# Side-chain chemistry at a minibinder–tautomerase interface

The site on this Bacteroidota tautomerase asks a binder to cover a partly hydrophobic helical surface while accommodating the charged residues around it. The binder here has 91 residues. All structures and outcomes below are computed predictions, plausible but untested by experiment.

Target: MPYIQLEVRNHYPIETKKALAKAIGKAYAEIMEADIRRITVTIRELGDGSIWRCSEDEPWPAAIMMCDIRSGRPESMREELSKALVLLCNTHLELAVNELNIEFTQHSGDEMYHQWLGRLSDDWKPGGN

Starting binder: MSKAERKALVKRAADKTVEMGFIYGDADDILKFVKIVAKIMFNEKELEEFLKFMKEKVKEEFGVDVDVKISVKNYLKEVKKILEKVKEARN

Predicted structure:
Amino acid sequence: MPYIQLEVRNHYPIETKKALAKAIGKAYAEIMEADIRRITVTIRELGDGSIWRCSEDEPWPAAIMMCDIRSGRPESMREELSKALVLLCNTHLELAVNELNIEFTQHSGDEMYHQWLGRLSDDWKPGGN
Amino acid sequence: MSKAERKALVKRAADKTVEMGFIYGDADDILKFVKIVAKIMFNEKELEEFLKFMKEKVKEEFGVDVDVKISVKNYLKEVKKILEKVKEARN
Repeated sequence: MPYIQLEVRNHYPIETKKALAKAIGKAYAEIMEADIRRITVTIRELGDGSIWRCSEDEPWPAAIMMCDIRSGRPESMREELSKALVLLCNTHLELAVNELNIEFTQHSGDEMYHQWLGRLSDDWKPGGN
Repeated sequence: MSKAERKALVKRAADKTVEMGFIYGDADDILKFVKIVAKIMFNEKELEEFLKFMKEKVKEEFGVDVDVKISVKNYLKEVKKILEKVKEARN
């Protein structure tokens, strides 16, 4: 099950977060060829002073997204998804263009319980869930 | 979401697209993800507004009045035209 964890500094209205989660789910489903109903998005509003991008000078406030997904998607799909997610987050949450970093963690399908199959999953294949 | 909130969202998407265009500089690369984002976010009227707001942003930031046709059918062609002008402004 794809899991997208977004960590941001600011607080947002519920309707803003709902609209963003909907857009993230749609982008993921289309680009990664997945069933939208299997996508989970968290939006963690950490608050001022609780998230920083380090530098050689003073650290600066930034955002990070972690995408935990099955292995099998090619690099090009992950890159396309990342760029779409950056635009979506910057648009909905008013982030600066360079504010959001995106990380992927990939795992074999057998590290995931597939609720609809009632078993551990397989790696992703074109046309698969 | 109210009509005013939707319009503000469309404008923000346009502004961010122009900003990303200036930073990355590759219009074709940007078009790939703009196509997907616009498809999932906007109806036809909002796509027209998105294009108008992109034109306005480029004029405001770079003083360039890009000659675009407001067209849902040729939407990506017109977005590309704007992004090429943004690329030129980088230089």

The binder's first helix lies along target L87, N90, T91 and the loop from E94 to V97. Its second helix spans target A84, L87 and L88 and reaches the stretch from A23 to I31. Mutations are always in the binder, and each step is compared with the best design so far.

## 1. V34D and I40A

V34, in helix 2, only grazes target L87, while nearby I40 rests against target A23, K26 and A27. The pair is predicted to be strongly deleterious. No reliable complex emerges; a charge beside leucine and a loss of nonpolar bulk are both plausible causes.

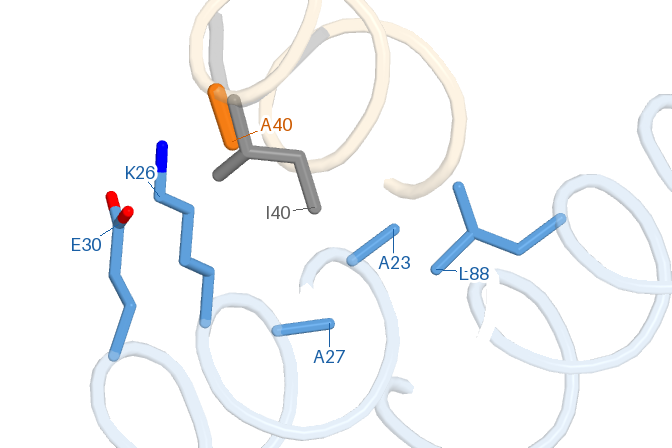
I40A overlaid on the earlier pose near target A23, K26 and A27, with the old side chain gray, the new one orange and target residues blue. Here and below, any dashes link polar atoms that lie close in one sampled model; the text counts only contacts that most of the models share.

## 2. R12I and V37I

R12, in helix 1, forms a salt bridge with target E94 and a hydrogen bond to the T91 backbone. V37, in helix 2, meets target A84, L87 and L88. These mutations are predicted to be very harmful, leaving the binder's placement uncertain. Isoleucine cannot supply arginine's polar bonds, and it may also crowd position 37.

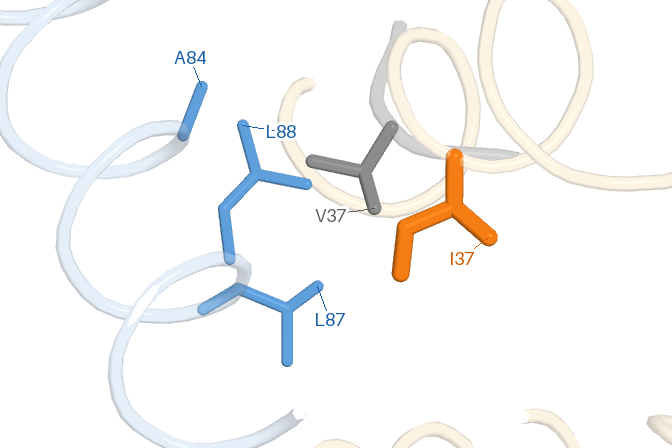
V37I overlaid on the earlier pose beside target A84, L87 and L88.

## 3. K16R and K39Y

K16, in helix 1, touches target N90 and hydrogen-bonds to the L95 backbone. K39, in helix 2, pairs with target E30. Replacing both is predicted to be highly deleterious, with no dependable pose. Tyrosine gives up the salt bridge, and arginine's broader tip may fit poorly despite keeping the charge.

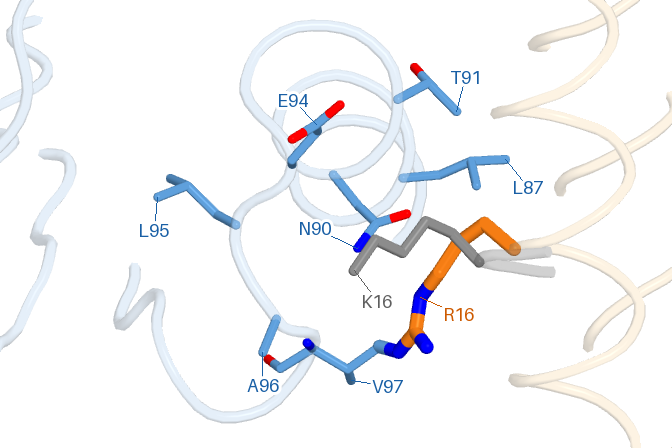
K16R near target N90, T91 and L95.

## 4. V37L and I40N

V37 and I40 provide nonpolar contact with target A84, L87 and L88 and with A23, K26 and A27, respectively. This combination is predicted to be severely harmful, and the model cannot place the binder with confidence. Leucine's different branching or asparagine's polar amide could each spoil the packing.

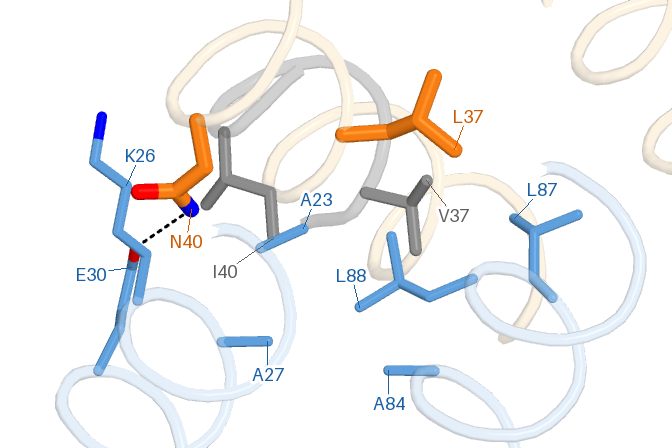
V37L and I40N among target A23, A27, A84, L87 and L88.

## 5. D29L

D29, in helix 2, makes a salt bridge with target K83. Leucine here is predicted to be harmful. The pose becomes uncertain, probably because a neutral side chain cannot balance the lysine's charge.

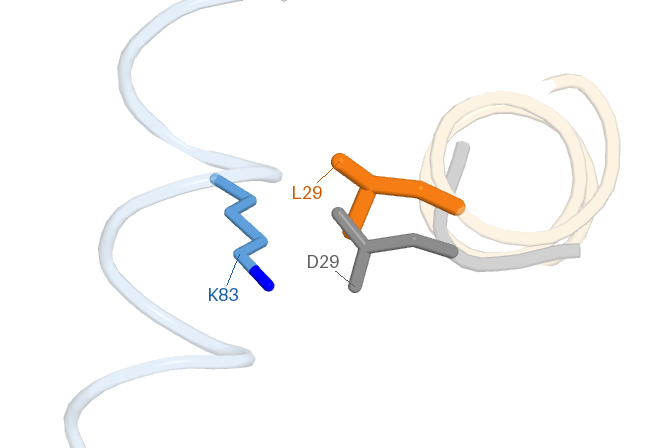
D29L beside target K83.

## 6. I40W

Tryptophan alone replaces I40 against target A23, K26 and A27. The change is predicted to be strongly deleterious, and no credible complex forms. Hydrophobicity is apparently not enough: the rigid indole may be the wrong size and shape for this patch.

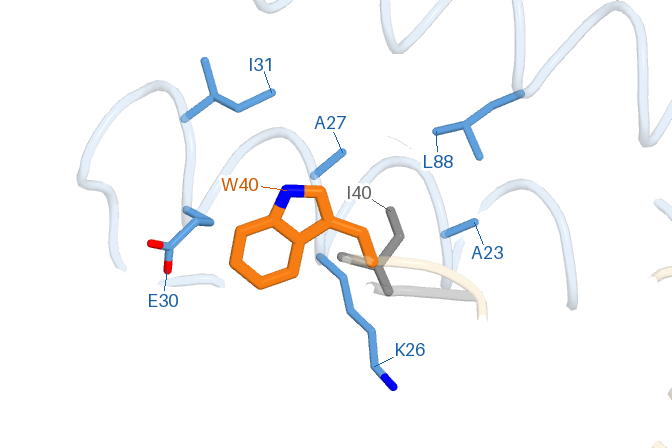
I40W near target A23, K26, A27 and I31.

## 7. R12L and V37Y

The residues replaced are R12, which bonds to target T91 and E94, and V37, which sits against A84, L87 and L88. The result is predicted to be very harmful, again without a trustworthy pose. Lost polar bonds or an oversized ring could be responsible.

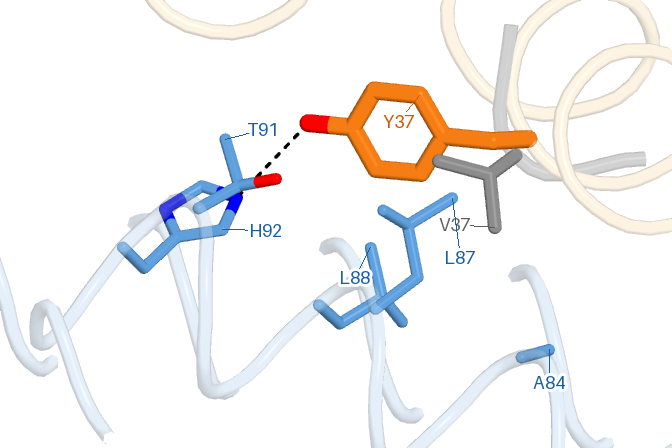
V37Y near target A84, L87, L88 and H92.

## 8. F33V and N74G

F33, in helix 2, lies against target K83, A84 and L87; N74 is a loop residue with no lasting target contact. Together the mutations are predicted to be strongly beneficial, and both are carried forward. V33 reaches the same target residues, G74 stays clear of the target, and binder M20 loses touch with V97. Valine may let the helices settle together, or glycine may ease the loop's geometry, but neither can be credited separately.

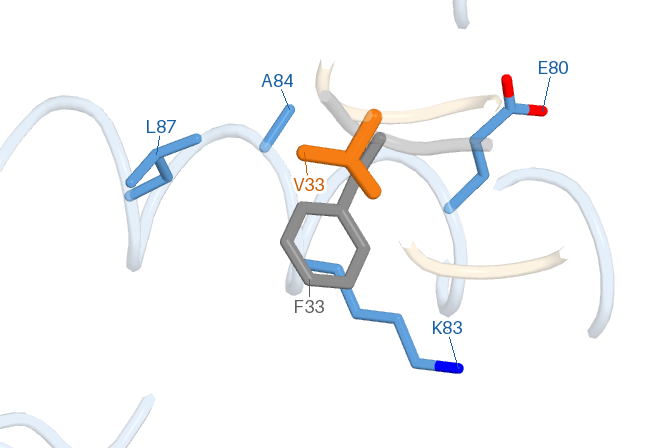
F33V beside target K83, A84 and L87.

## 9. I36T

I36, in helix 2, now touches target I31. Threonine is predicted to be neutral and is not adopted. It keeps that contact, while binder K32 gains one with target E80. Threonine's similar branching probably suffices here.

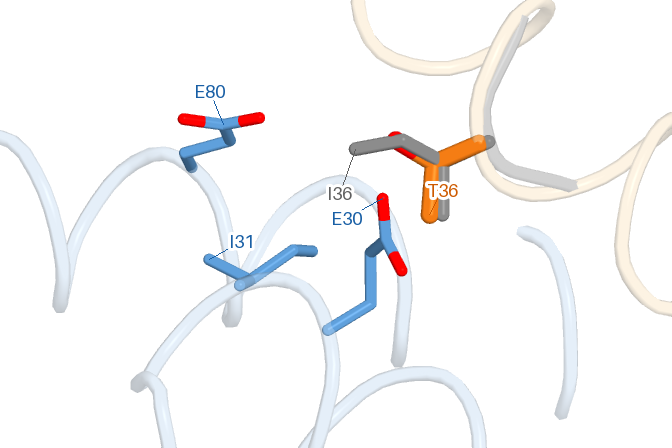
I36T near target E30, I31 and E80.

## 10. A13S and D29L

A13, in helix 1, sits against target T91, and D29 pairs with target K83. The double mutation is predicted to be deleterious. S13 and L29 still touch their partners, but the salt bridge is gone. Since D29L was also unfavorable alone, the missing charge is the likelier cause.

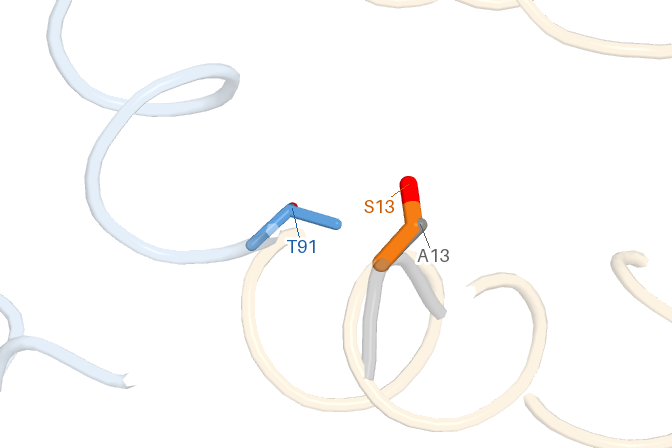
A13S beside target T91.

## 11. I40M

Methionine replaces I40, the contact for target A23, K26 and A27. This is predicted to be very harmful. M40 retains K26 and A27 but misses A23, and binder K39 loses its salt bridge to target E30. Taken with the other substitutions here, this suggests that isoleucine's compact, branched shape helps seat this end of the helix.

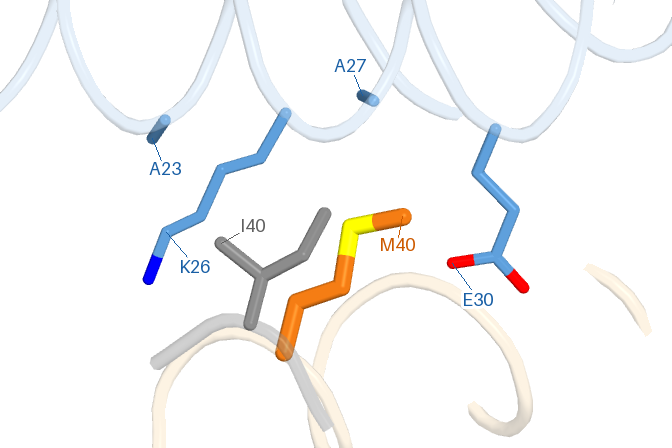
I40M near target A23, K26, A27 and E30.

## 12. R12K and T17Y

R12 engages target T91 and E94, while T17, also in helix 1, merely brushes target L87. The pair is predicted to be highly deleterious and yields no dependable pose. Lysine keeps the charge but may not reproduce arginine's hydrogen bonds, and tyrosine may be too bulky beside L87.

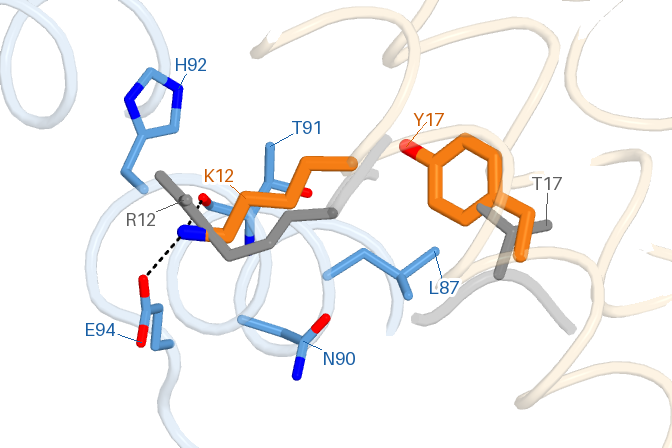
R12K and T17Y near target L87, T91 and E94.

## 13. I30M and F50H

Neither I30, in helix 2, nor F50, in helix 3, contacts the target consistently. Their replacement is predicted to be helpful, and both mutations are kept. M30 lightly touches target L87, H50 stays out of contact, and binder M20 gains target V86. Repacking within the binder may be responsible, though these small contact changes do not establish a cause.

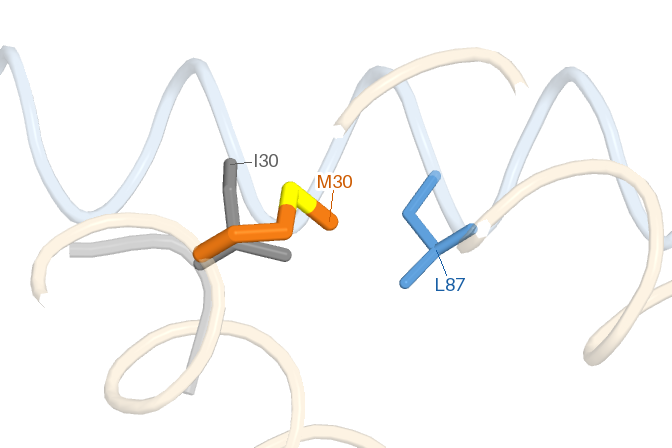
I30M near target L87.

## 14. A13S

Serine replaces A13 against target T91, this time alone. It is predicted to be harmless, though without benefit, so alanine stays. Serine preserves the contact, presumably because it is nearly as small, which supports attributing the loss in step 10 to D29L.

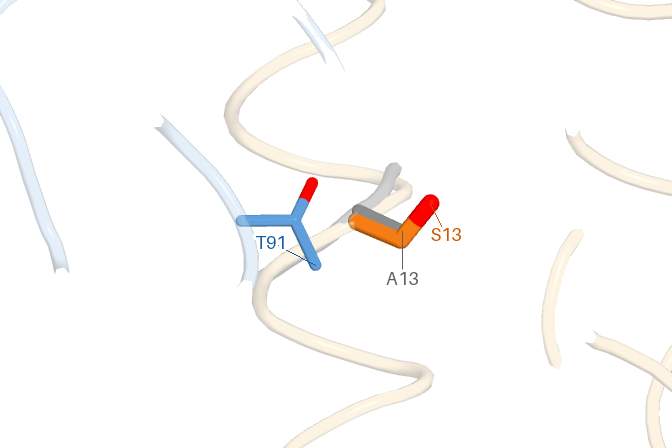
A13S next to target T91.

## 15. K16H and I36R

K16 touches target N90 and bonds to the L95 backbone; I36 meets target I31. These mutations are predicted to be harmful. H16 bonds to the N90 backbone instead, and R36 keeps I31 while forming salt bridges with target E30 and E80. Binder M41 gains T91, but L9 loses H92, R12 loses packing against T91, and V33 loses L87. The new salt bridges apparently fail to offset the disturbance elsewhere.

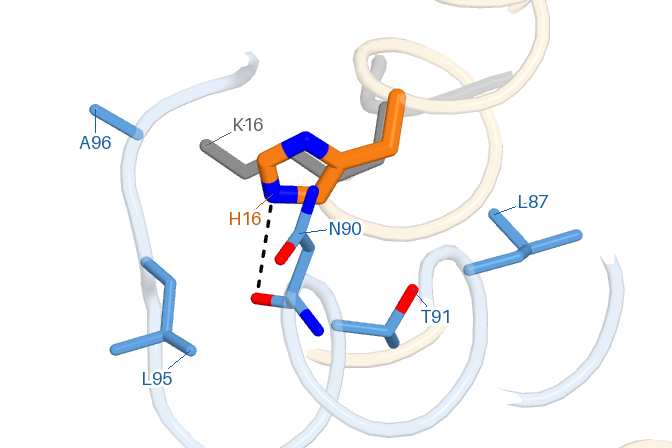
K16H near target N90, T91 and L95.

## 16. G21V

G21 lies in helix 1 and has no persistent target contact. Valine is predicted to be beneficial and is retained. It makes no steady contact itself, but binder M20 and Y24 now reach target V97, and D26 pairs with K83. Meanwhile V33 loses L87 and V37 loses A84. Replacing a flexible glycine may steady the helix and reposition its neighbors.

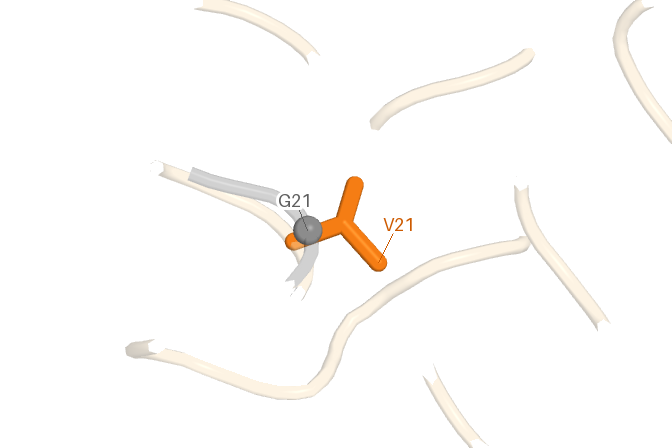
G21V, with no target residue close enough to be drawn.

## 17. L9S and D26W

L9, in helix 1, leans on target T91 and H92, and the loop residue D26 forms a salt bridge with target K83. Mutating both is predicted to be strongly deleterious, leaving no reliable pose. Either the lost nonpolar contact or the exchange of a charge for a bulky ring could account for this.

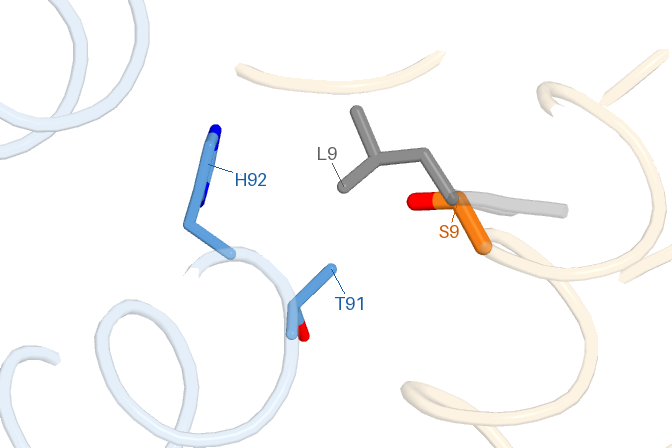
L9S beside target T91 and H92.

## The resulting design

The best design overall comes from step 16 and carries G21V, I30M, F33V, F50H and N74G. It is predicted to be far better than the start, with a confidently modelled interface.

Final binder: MSKAERKALVKRAADKTVEMVFIYGDADDMLKVVKIVAKIMFNEKELEEHLKFMKEKVKEEFGVDVDVKISVKGYLKEVKKILEKVKEARN

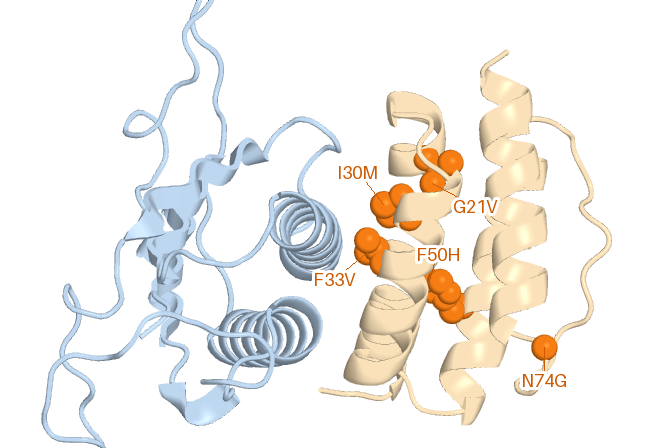
The final complex, with the target pale blue, the binder pale orange and side chains that differ from the start as orange spheres.

## What the predictions favor

The predictions favor closely fitted nonpolar side chains on binder helix 2: isoleucine at 40 against target A23, K26 and A27, valine at 37 against L87 and L88, and M41 against L88 and H92. Valine also serves at 33, although it arrived with a second mutation. On helix 1, L9 covers target T91 and H92, while M20, I23 and Y24 gather around V97. Position 13 accepts alanine or serine, and position 36 isoleucine or threonine.

Around this core, the favored design places aspartates at 26 and 29 by target K83, lysine at 39 by E30, arginine at 12 by E94 and the T91 backbone, and lysine at 16 by the L95 backbone. Positions without steady target contact also merit attention, as valine at 21 shows.

The clearest changes to avoid are tryptophan or methionine at 40 and leucine in place of the acid at 29. Replacements at 9, 12, 16, 26, 37 and 39 also look risky, though each was tried only alongside another mutation.